Designing a minibinder against Hymenobacter TonB

The target is the energy transducer TonB from Hymenobacter, possibly a single domain of it.

Target sequence: MRPHFTGGDAALISYMTKNMHYPDGARQLKVTGKVYIRFILSAAGRITDASVVRGPGGGLNEEALRLVWLMPPWQPGYQRGQAVRVVCTMPIEFQL

Starting binder sequence: SLEEFREEVKEEIEEFLEKALESGPDGWEDFAVAVFLLVVDKVESKEELEVVKEILEEIRERLKKMGINVEFELWVDGKGNFWLNILLD

Computed backbone of the complex, before any changes:
């Protein structure tokens, strides 16, 4: 069973909307695009590691990492009825 | 063709898997990144996504027979973005 952001996909969208800061430098230079983040969820649903897989740079990669590290605990993933560690990849999109 | 796509992608994923199994505990993190980037770069249709899912399921079954318990979850969201999880026992 896959992990879920607590409150589901709607809560994840709300989290992003409320917490995303478009960096001023990226806005001025019109840098946009997707940052792909790999992160590790512990069996407790906590983020224990995060890194950028691919992104446009210009400050967006750093903002995406900030957003990931500030996330509340997730509902953990389960295998055979036990909470497990999960390697996750997700996109964070920045549009003007 | 889907058959040509399957053969090429399977060969690449099998190479990623070999490296992951040689690398110890951190190998799954590198496997996840490699497969994810392959999907982002090469999957252009729903049919191609299903082919990748089938390859991952074949790998899961083989690993289970070797005593290695992992699960793969690959999907596209409502905005067309790919997601990949690897559940580690």
């Amino acid at each position: 069973m896959r992990p879920h952001f607590t409150g589901g996909d709607a809560a994840l969208i709300s989290y992003m909307t409320k917490n995303m800061h478009y960096p001023d430098g990226a806005r001025q230079l019109k840098v946009t695009g997707k940052v792909y983040i790999r992160f590790i969820l512990s069996a407790a649903g906590r983020i224990t590691d995060a890194s950028v897989v691919r992104g446009p740079g210009g400050g967006l990669n750093e903002e995406a990492l900030r957003l990931v590290w500030l996330m509340p605990p997730w509902q953990p993933g389960y295998q055979r009825g036990q909470a497990v560690r999960v390697v996750c990849t997700m996109p964070i999109e920045f549009q003007l | 063709s889907l058959e040509e796509f399957r053969e090429e992608v399977k060969e690449e994923i099998e190479e990623f898997l070999e490296k992951a199994l040689e690398s110890g505990p951190d190998g799954w993190e590198d496997f996840a990144v490699a497969v994810f980037l392959l999907v982002v770069d090469k999957v252009e249709s729903k049919e191609e996504l299903e082919v990748v899912k089938e390859i991952l399921e074949e790998i899961r079954e083989r690993l289970k027979k070797m005593g290695i318990n992992v699960e793969f979850e690959l999907w596209v969201d409502g905005k067309g973005n790919f997601w990949l999880n690897i559940l580690l026992d």

Every structure and binding outcome here is predicted by computation rather than measured.

The first design puts isoleucine in place of the binder's Leu88, and predicted affinity is essentially unchanged. This loop residue keeps its backbone hydrogen bond to the target's Arg85 but stops packing against it, so that packing seems dispensable. The starting design remains the running best.

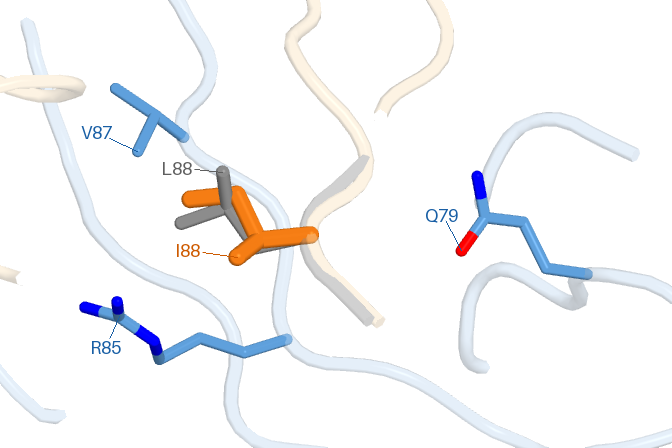
Isoleucine in place of Leu88 near the target's Gln79, Arg85 and Val87, with the old side chain gray, the new one orange and target residues blue. Throughout, dashed lines are the polar contacts of just the one model drawn; only those that persist from model to model count as bonds in the text.

With valine in place of Leu37 and alanine in place of Leu88, the modelled interaction gets much weaker. Shortening residue 37, on the binder's second helix, nearly removes its contact with the target's Val53 and Arg54. Ala88 loses both the packing and the backbone bond to the target's Arg85. Either loss could be responsible, and neither mutation is kept.

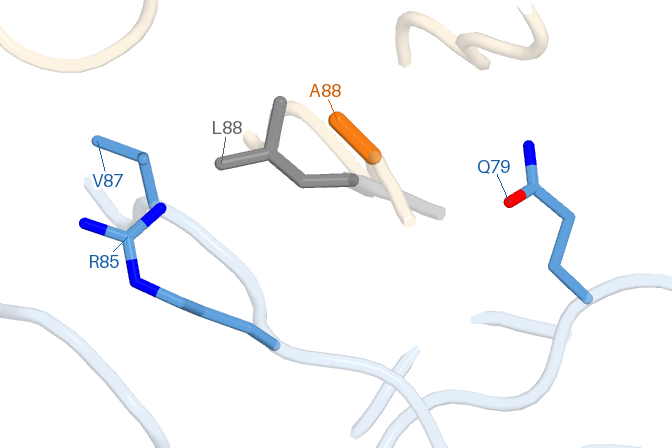
Alanine in place of Leu88, with the target's Gln79, Arg85 and Val87.

Next come methionine in place of Phe36 and threonine in place of Ile86. Predicted affinity falls, and the pair is dropped. Met36, on the same helix, still packs against the target's Tyr36 and Thr89, and Thr86, on the second strand, keeps its backbone bond to the target's Val87. However, binder Glu29 stops packing on the target's Arg38, and binder Leu84 loses some hydrogen bonding to Thr89. The cost cannot be assigned to either mutation alone.

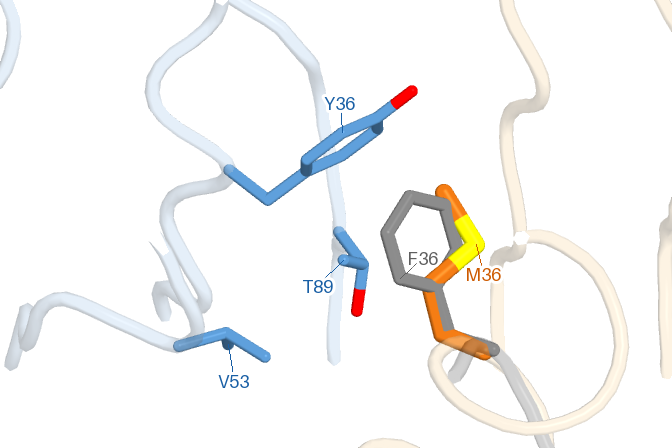
Methionine in place of Phe36, with the target's Tyr36, Val53 and Thr89.

Tryptophan in place of Phe36 leaves the binder about as likely to bind, by the model. The larger ring reaches beyond the target's Tyr36 and Thr89 to its Ile37, Met90 and Pro91. Meanwhile, binder Glu29 and Leu37 lose packing on the target's Arg38 and Arg54, respectively, perhaps cancelling the gain. Phenylalanine stays.

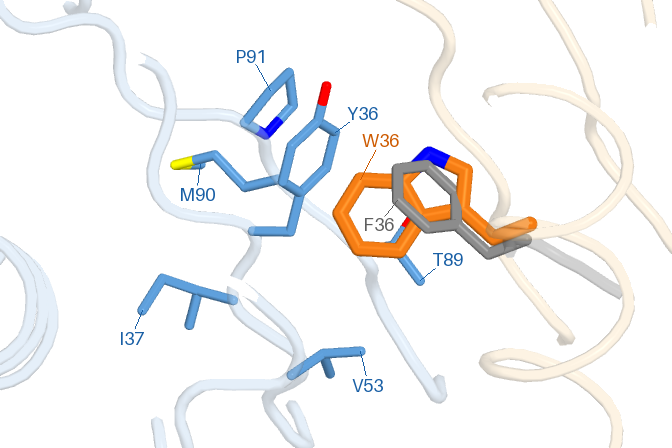
Tryptophan in place of Phe36, with the target's Tyr36, Ile37, Val53, Thr89, Met90 and Pro91.

With serine in place of Glu71, predicted affinity rises. On the binder's first strand, glutamate only packed against the target's Gln79, whereas serine hydrogen bonds to it. Binder Asn69 also gains a hydrogen bond involving the backbone with Gln79, although binder Leu87 loses contact there. A short polar side chain probably lets this target loop settle into better hydrogen bonding. This design becomes the running best.

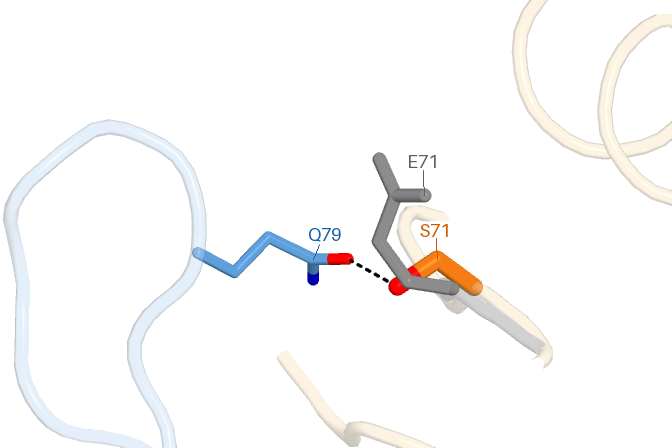
Serine in place of Glu71, with the target's Gln79.

Threonine in place of Leu37 makes the modelled interaction weaker than in the running best, so leucine is retained. Like valine earlier, threonine scarcely reaches the target's Val53 and Arg54. With the mutation now on its own, the likely lesson is that this position needs leucine's nonpolar reach.

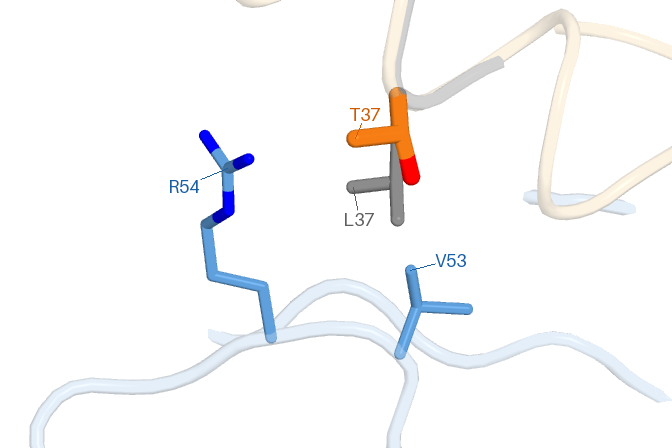
Threonine in place of Leu37, with the target's Val53 and Arg54.

A design with leucine in place of Trp83 and isoleucine in place of Asn85, both on the second strand, is far less likely to bind, by the model. The binder shifts on the target. Residue 83 leaves the target's Met90 and Pro91 for Asp9, while residue 85 leaves the target's Val86 for Arg2. Losing a broad ring against a nonpolar patch may loosen the strand, though the pair cannot establish this. Both mutations are discarded.

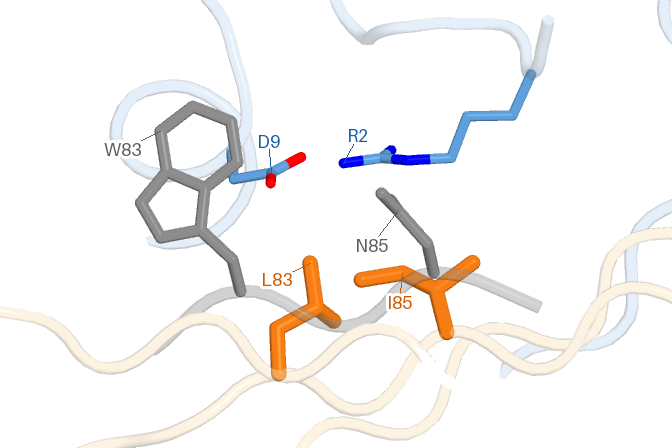
Leucine in place of Trp83 and isoleucine in place of Asn85, with the old binder laid onto the new pose and the target's Arg2 and Asp9 drawn.

When arginine goes in place of Asn85, predicted affinity falls sharply. The new side chain gives up the target's Val86, packs on its Pro3 and Cys88, and hydrogen bonds to the Pro3 backbone. It also brings a positive charge close to the target's Arg2, and that repulsion plausibly outweighs the added contacts. Asparagine stays.

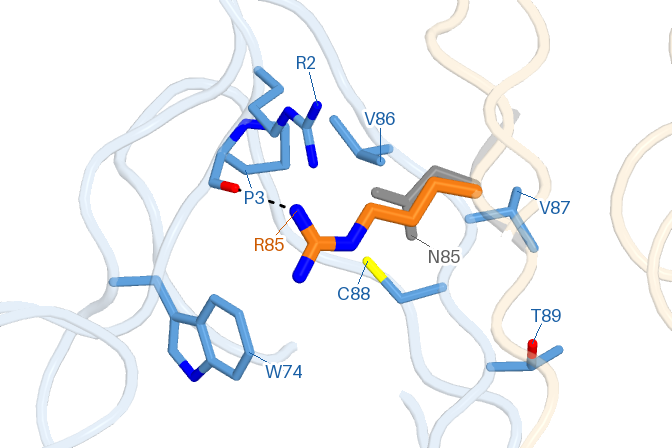
Arginine in place of Asn85, with target residues including Arg2, Pro3, Val86 and Cys88.

Leucine in place of Phe36 makes the modelled interaction stronger. It packs on the same target residues, Tyr36 and Thr89, and binder Ala32 loses contact with the target's Val87, so the contacts do not explain the gain. Leucine may simply fit more comfortably than either aromatic ring. It joins Ser71 in the running best.

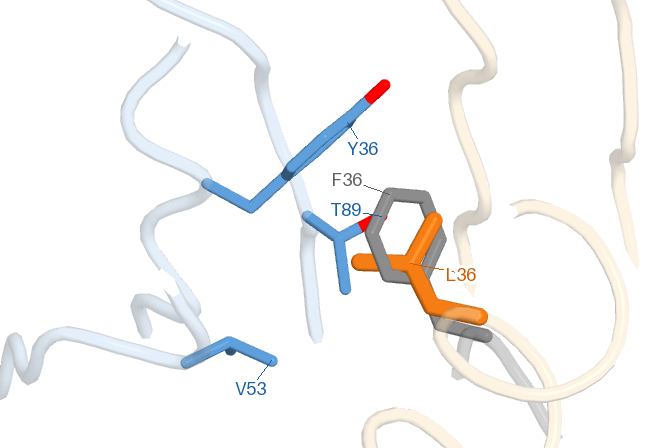
Leucine in place of Phe36, with the target's Tyr36, Val53 and Thr89.

With valine in place of Ile59 and valine in place of Ile86, predicted affinity holds about level. Position 59, on the third helix, has no steady target contact with either side chain. Position 86 still bonds to the target's Val87 through its backbone, which valine can do equally well. Binder Asn69 gains a hydrogen bond to the target's Arg80, among other new contacts, without evident benefit. Neither mutation is carried forward.

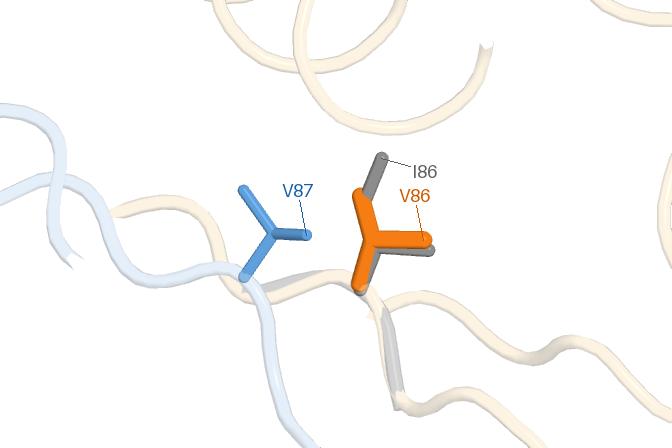
Valine in place of Ile86, with the target's Val87.

Isoleucine in place of Asn85, this time alone, leaves the modelled interaction much as it was. The side chain keeps contact with the target's Cys88 and trades Val86 for Arg2 and Pro3, while binder Glu73 loses its hydrogen bond to the Arg2 backbone. An uncharged replacement thus seems tolerable, pointing to the loss of Trp83 as the likelier problem in the earlier pair, although the running best has changed since. Asn85 is retained.

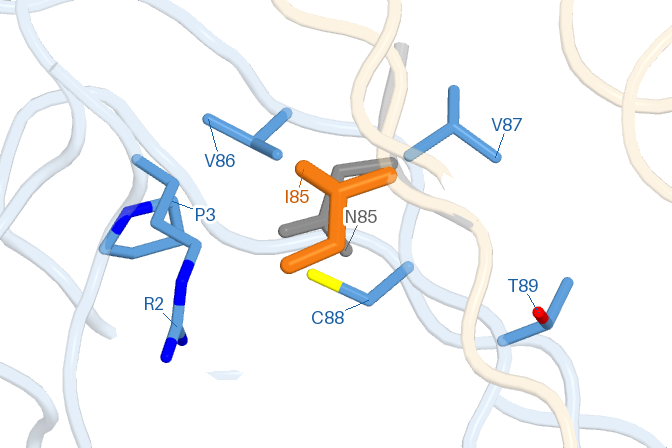
Isoleucine in place of Asn85, with target residues including Arg2, Pro3, Val86 and Cys88.

Given isoleucine in place of Trp28, the binder is less likely to bind, by the model. Both side chains only graze the target's Val87 from the second helix. Yet binder Glu29 loses packing on the target's Arg38, and binder Asn69 loses contacts with its Gln79 and Arg80. Tryptophan may therefore act indirectly by supporting the binder's shape, and it stays.

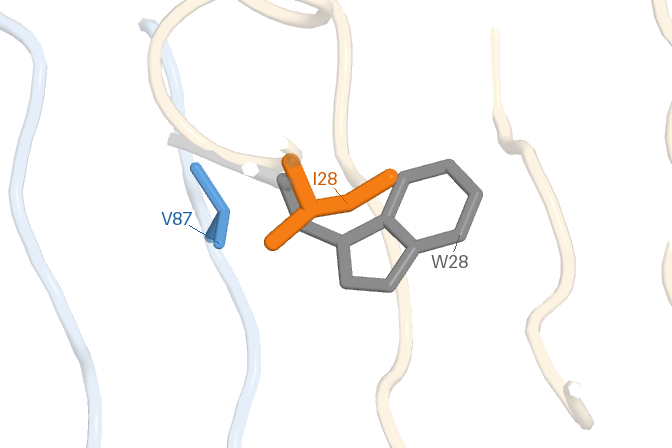
Isoleucine in place of Trp28, with the target's Val87.

Methionine in place of Leu84 makes no clear difference to predicted affinity. This strand residue holds the target's Thr89 through backbone hydrogen bonding, which survives the exchange of one nonpolar side chain for another. The running best keeps leucine.

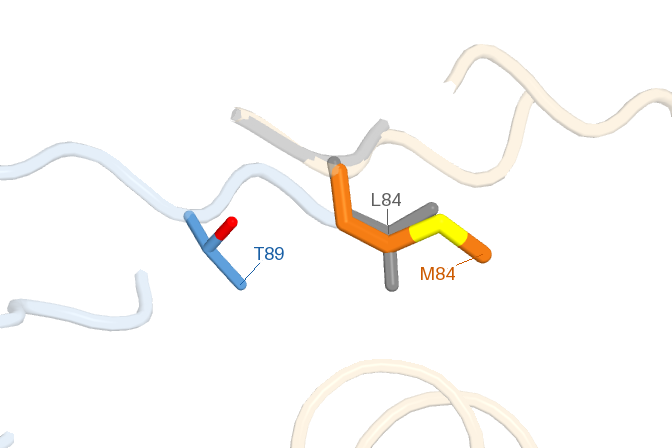
Methionine in place of Leu84, with the target's Thr89.

With asparagine in place of Glu73 and proline in place of Phe82, the modelled interaction gets stronger. Asn73, on the first strand, still packs on the target's Arg2 but gives up glutamate's salt bridge and its hydrogen bond to that residue's backbone. Pro82, on the second strand, packs on the target's Tyr36, which phenylalanine hardly reached. Binder Asn81 gains a hydrogen bond to the target's Glu93, Trp83 reaches the target's Leu12, and Ser71 adds a backbone hydrogen bond with its Gln79. These gains suggest better seated strands, though neither mutation can be credited separately. Both enter the running best.

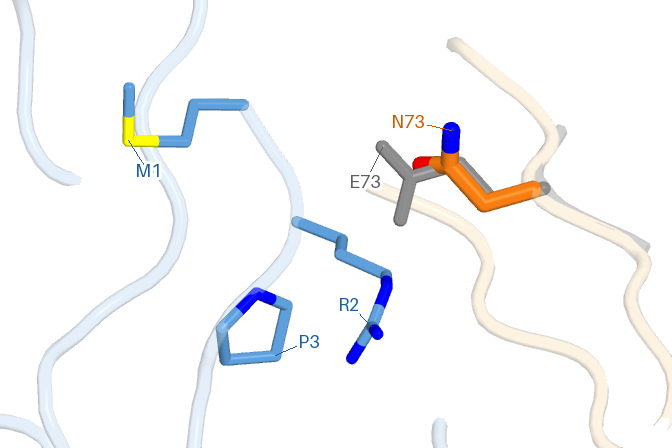
Asparagine in place of Glu73, with the target's Met1, Arg2 and Pro3.

Predicted affinity falls with isoleucine in place of Leu87. This second-strand residue keeps the target's Arg2 and Val86 but exchanges its Val84 for Met1 and Gln79, and binder Ser71 loses its backbone hydrogen bond with Gln79. Branching closer to the backbone may disturb the fit of that target loop, so leucine stays.

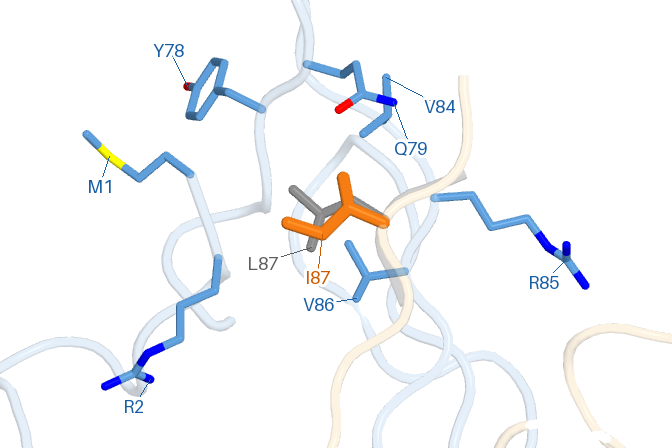
Isoleucine in place of Leu87, with target residues including Met1, Arg2, Gln79, Val84 and Val86.

With aspartate in place of Asn81, predicted affinity barely moves. Asparagine, on the second strand, hydrogen bonds to both Lys34 and Glu93 of the target. Aspartate forms a salt bridge with Lys34 but sits near the like charge of Glu93, so attraction and repulsion may cancel. Binder Lys79 also gains a salt bridge to Glu93, while Pro82 loses the target's Tyr36. The mutation is not kept.

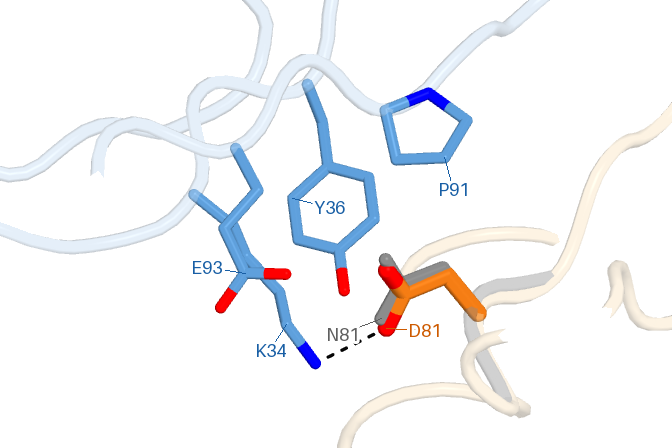
Aspartate in place of Asn81, with the target's Lys34, Tyr36, Pro91 and Glu93.

The best design overall carries Leu36, Ser71, Asn73 and Pro82. It is far more likely to bind than the starting design, by the model, and its interface is predicted with confidence.

Final binder sequence: SLEEFREEVKEEIEEFLEKALESGPDGWEDFAVAVLLLVVDKVESKEELEVVKEILEEIRERLKKMGINVSFNLWVDGKGNPWLNILLD

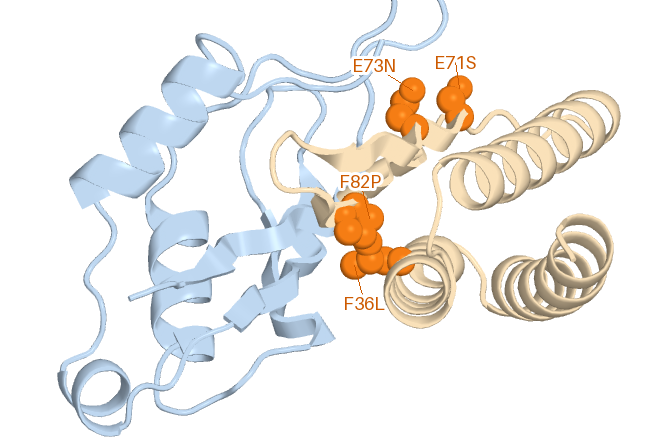
The final complex, with the target pale blue, the binder pale orange and side chains that differ from the start as orange spheres.

Against this target, the predictions favor a binder strand whose positions 84, 86 and 88 pair through the backbone with the target's Thr89, Val87 and Arg85. Similar nonpolar side chains are tolerated at those positions. Along that strand, they favor tryptophan at 83 against the target's Met90 and Pro91, leucine at 87 against its Val84 and Val86, and an uncharged residue at 85. Serine at 71 suits the target's Gln79, and Asn73 and Pro82 are favored as a pair.

On the binder's helix, the predictions favor leucine at 36 against the target's Tyr36 and Thr89, and leucine at 37 against its Val53 and Arg54. Binder Glu29 and Asp41 form salt bridges to the target's Arg38 and Arg54, though neither was varied. The changes to avoid are shortening residue 37, placing a positive charge at 85 beside the target's Arg2, putting isoleucine at 28 or 87, and probably giving up Trp83.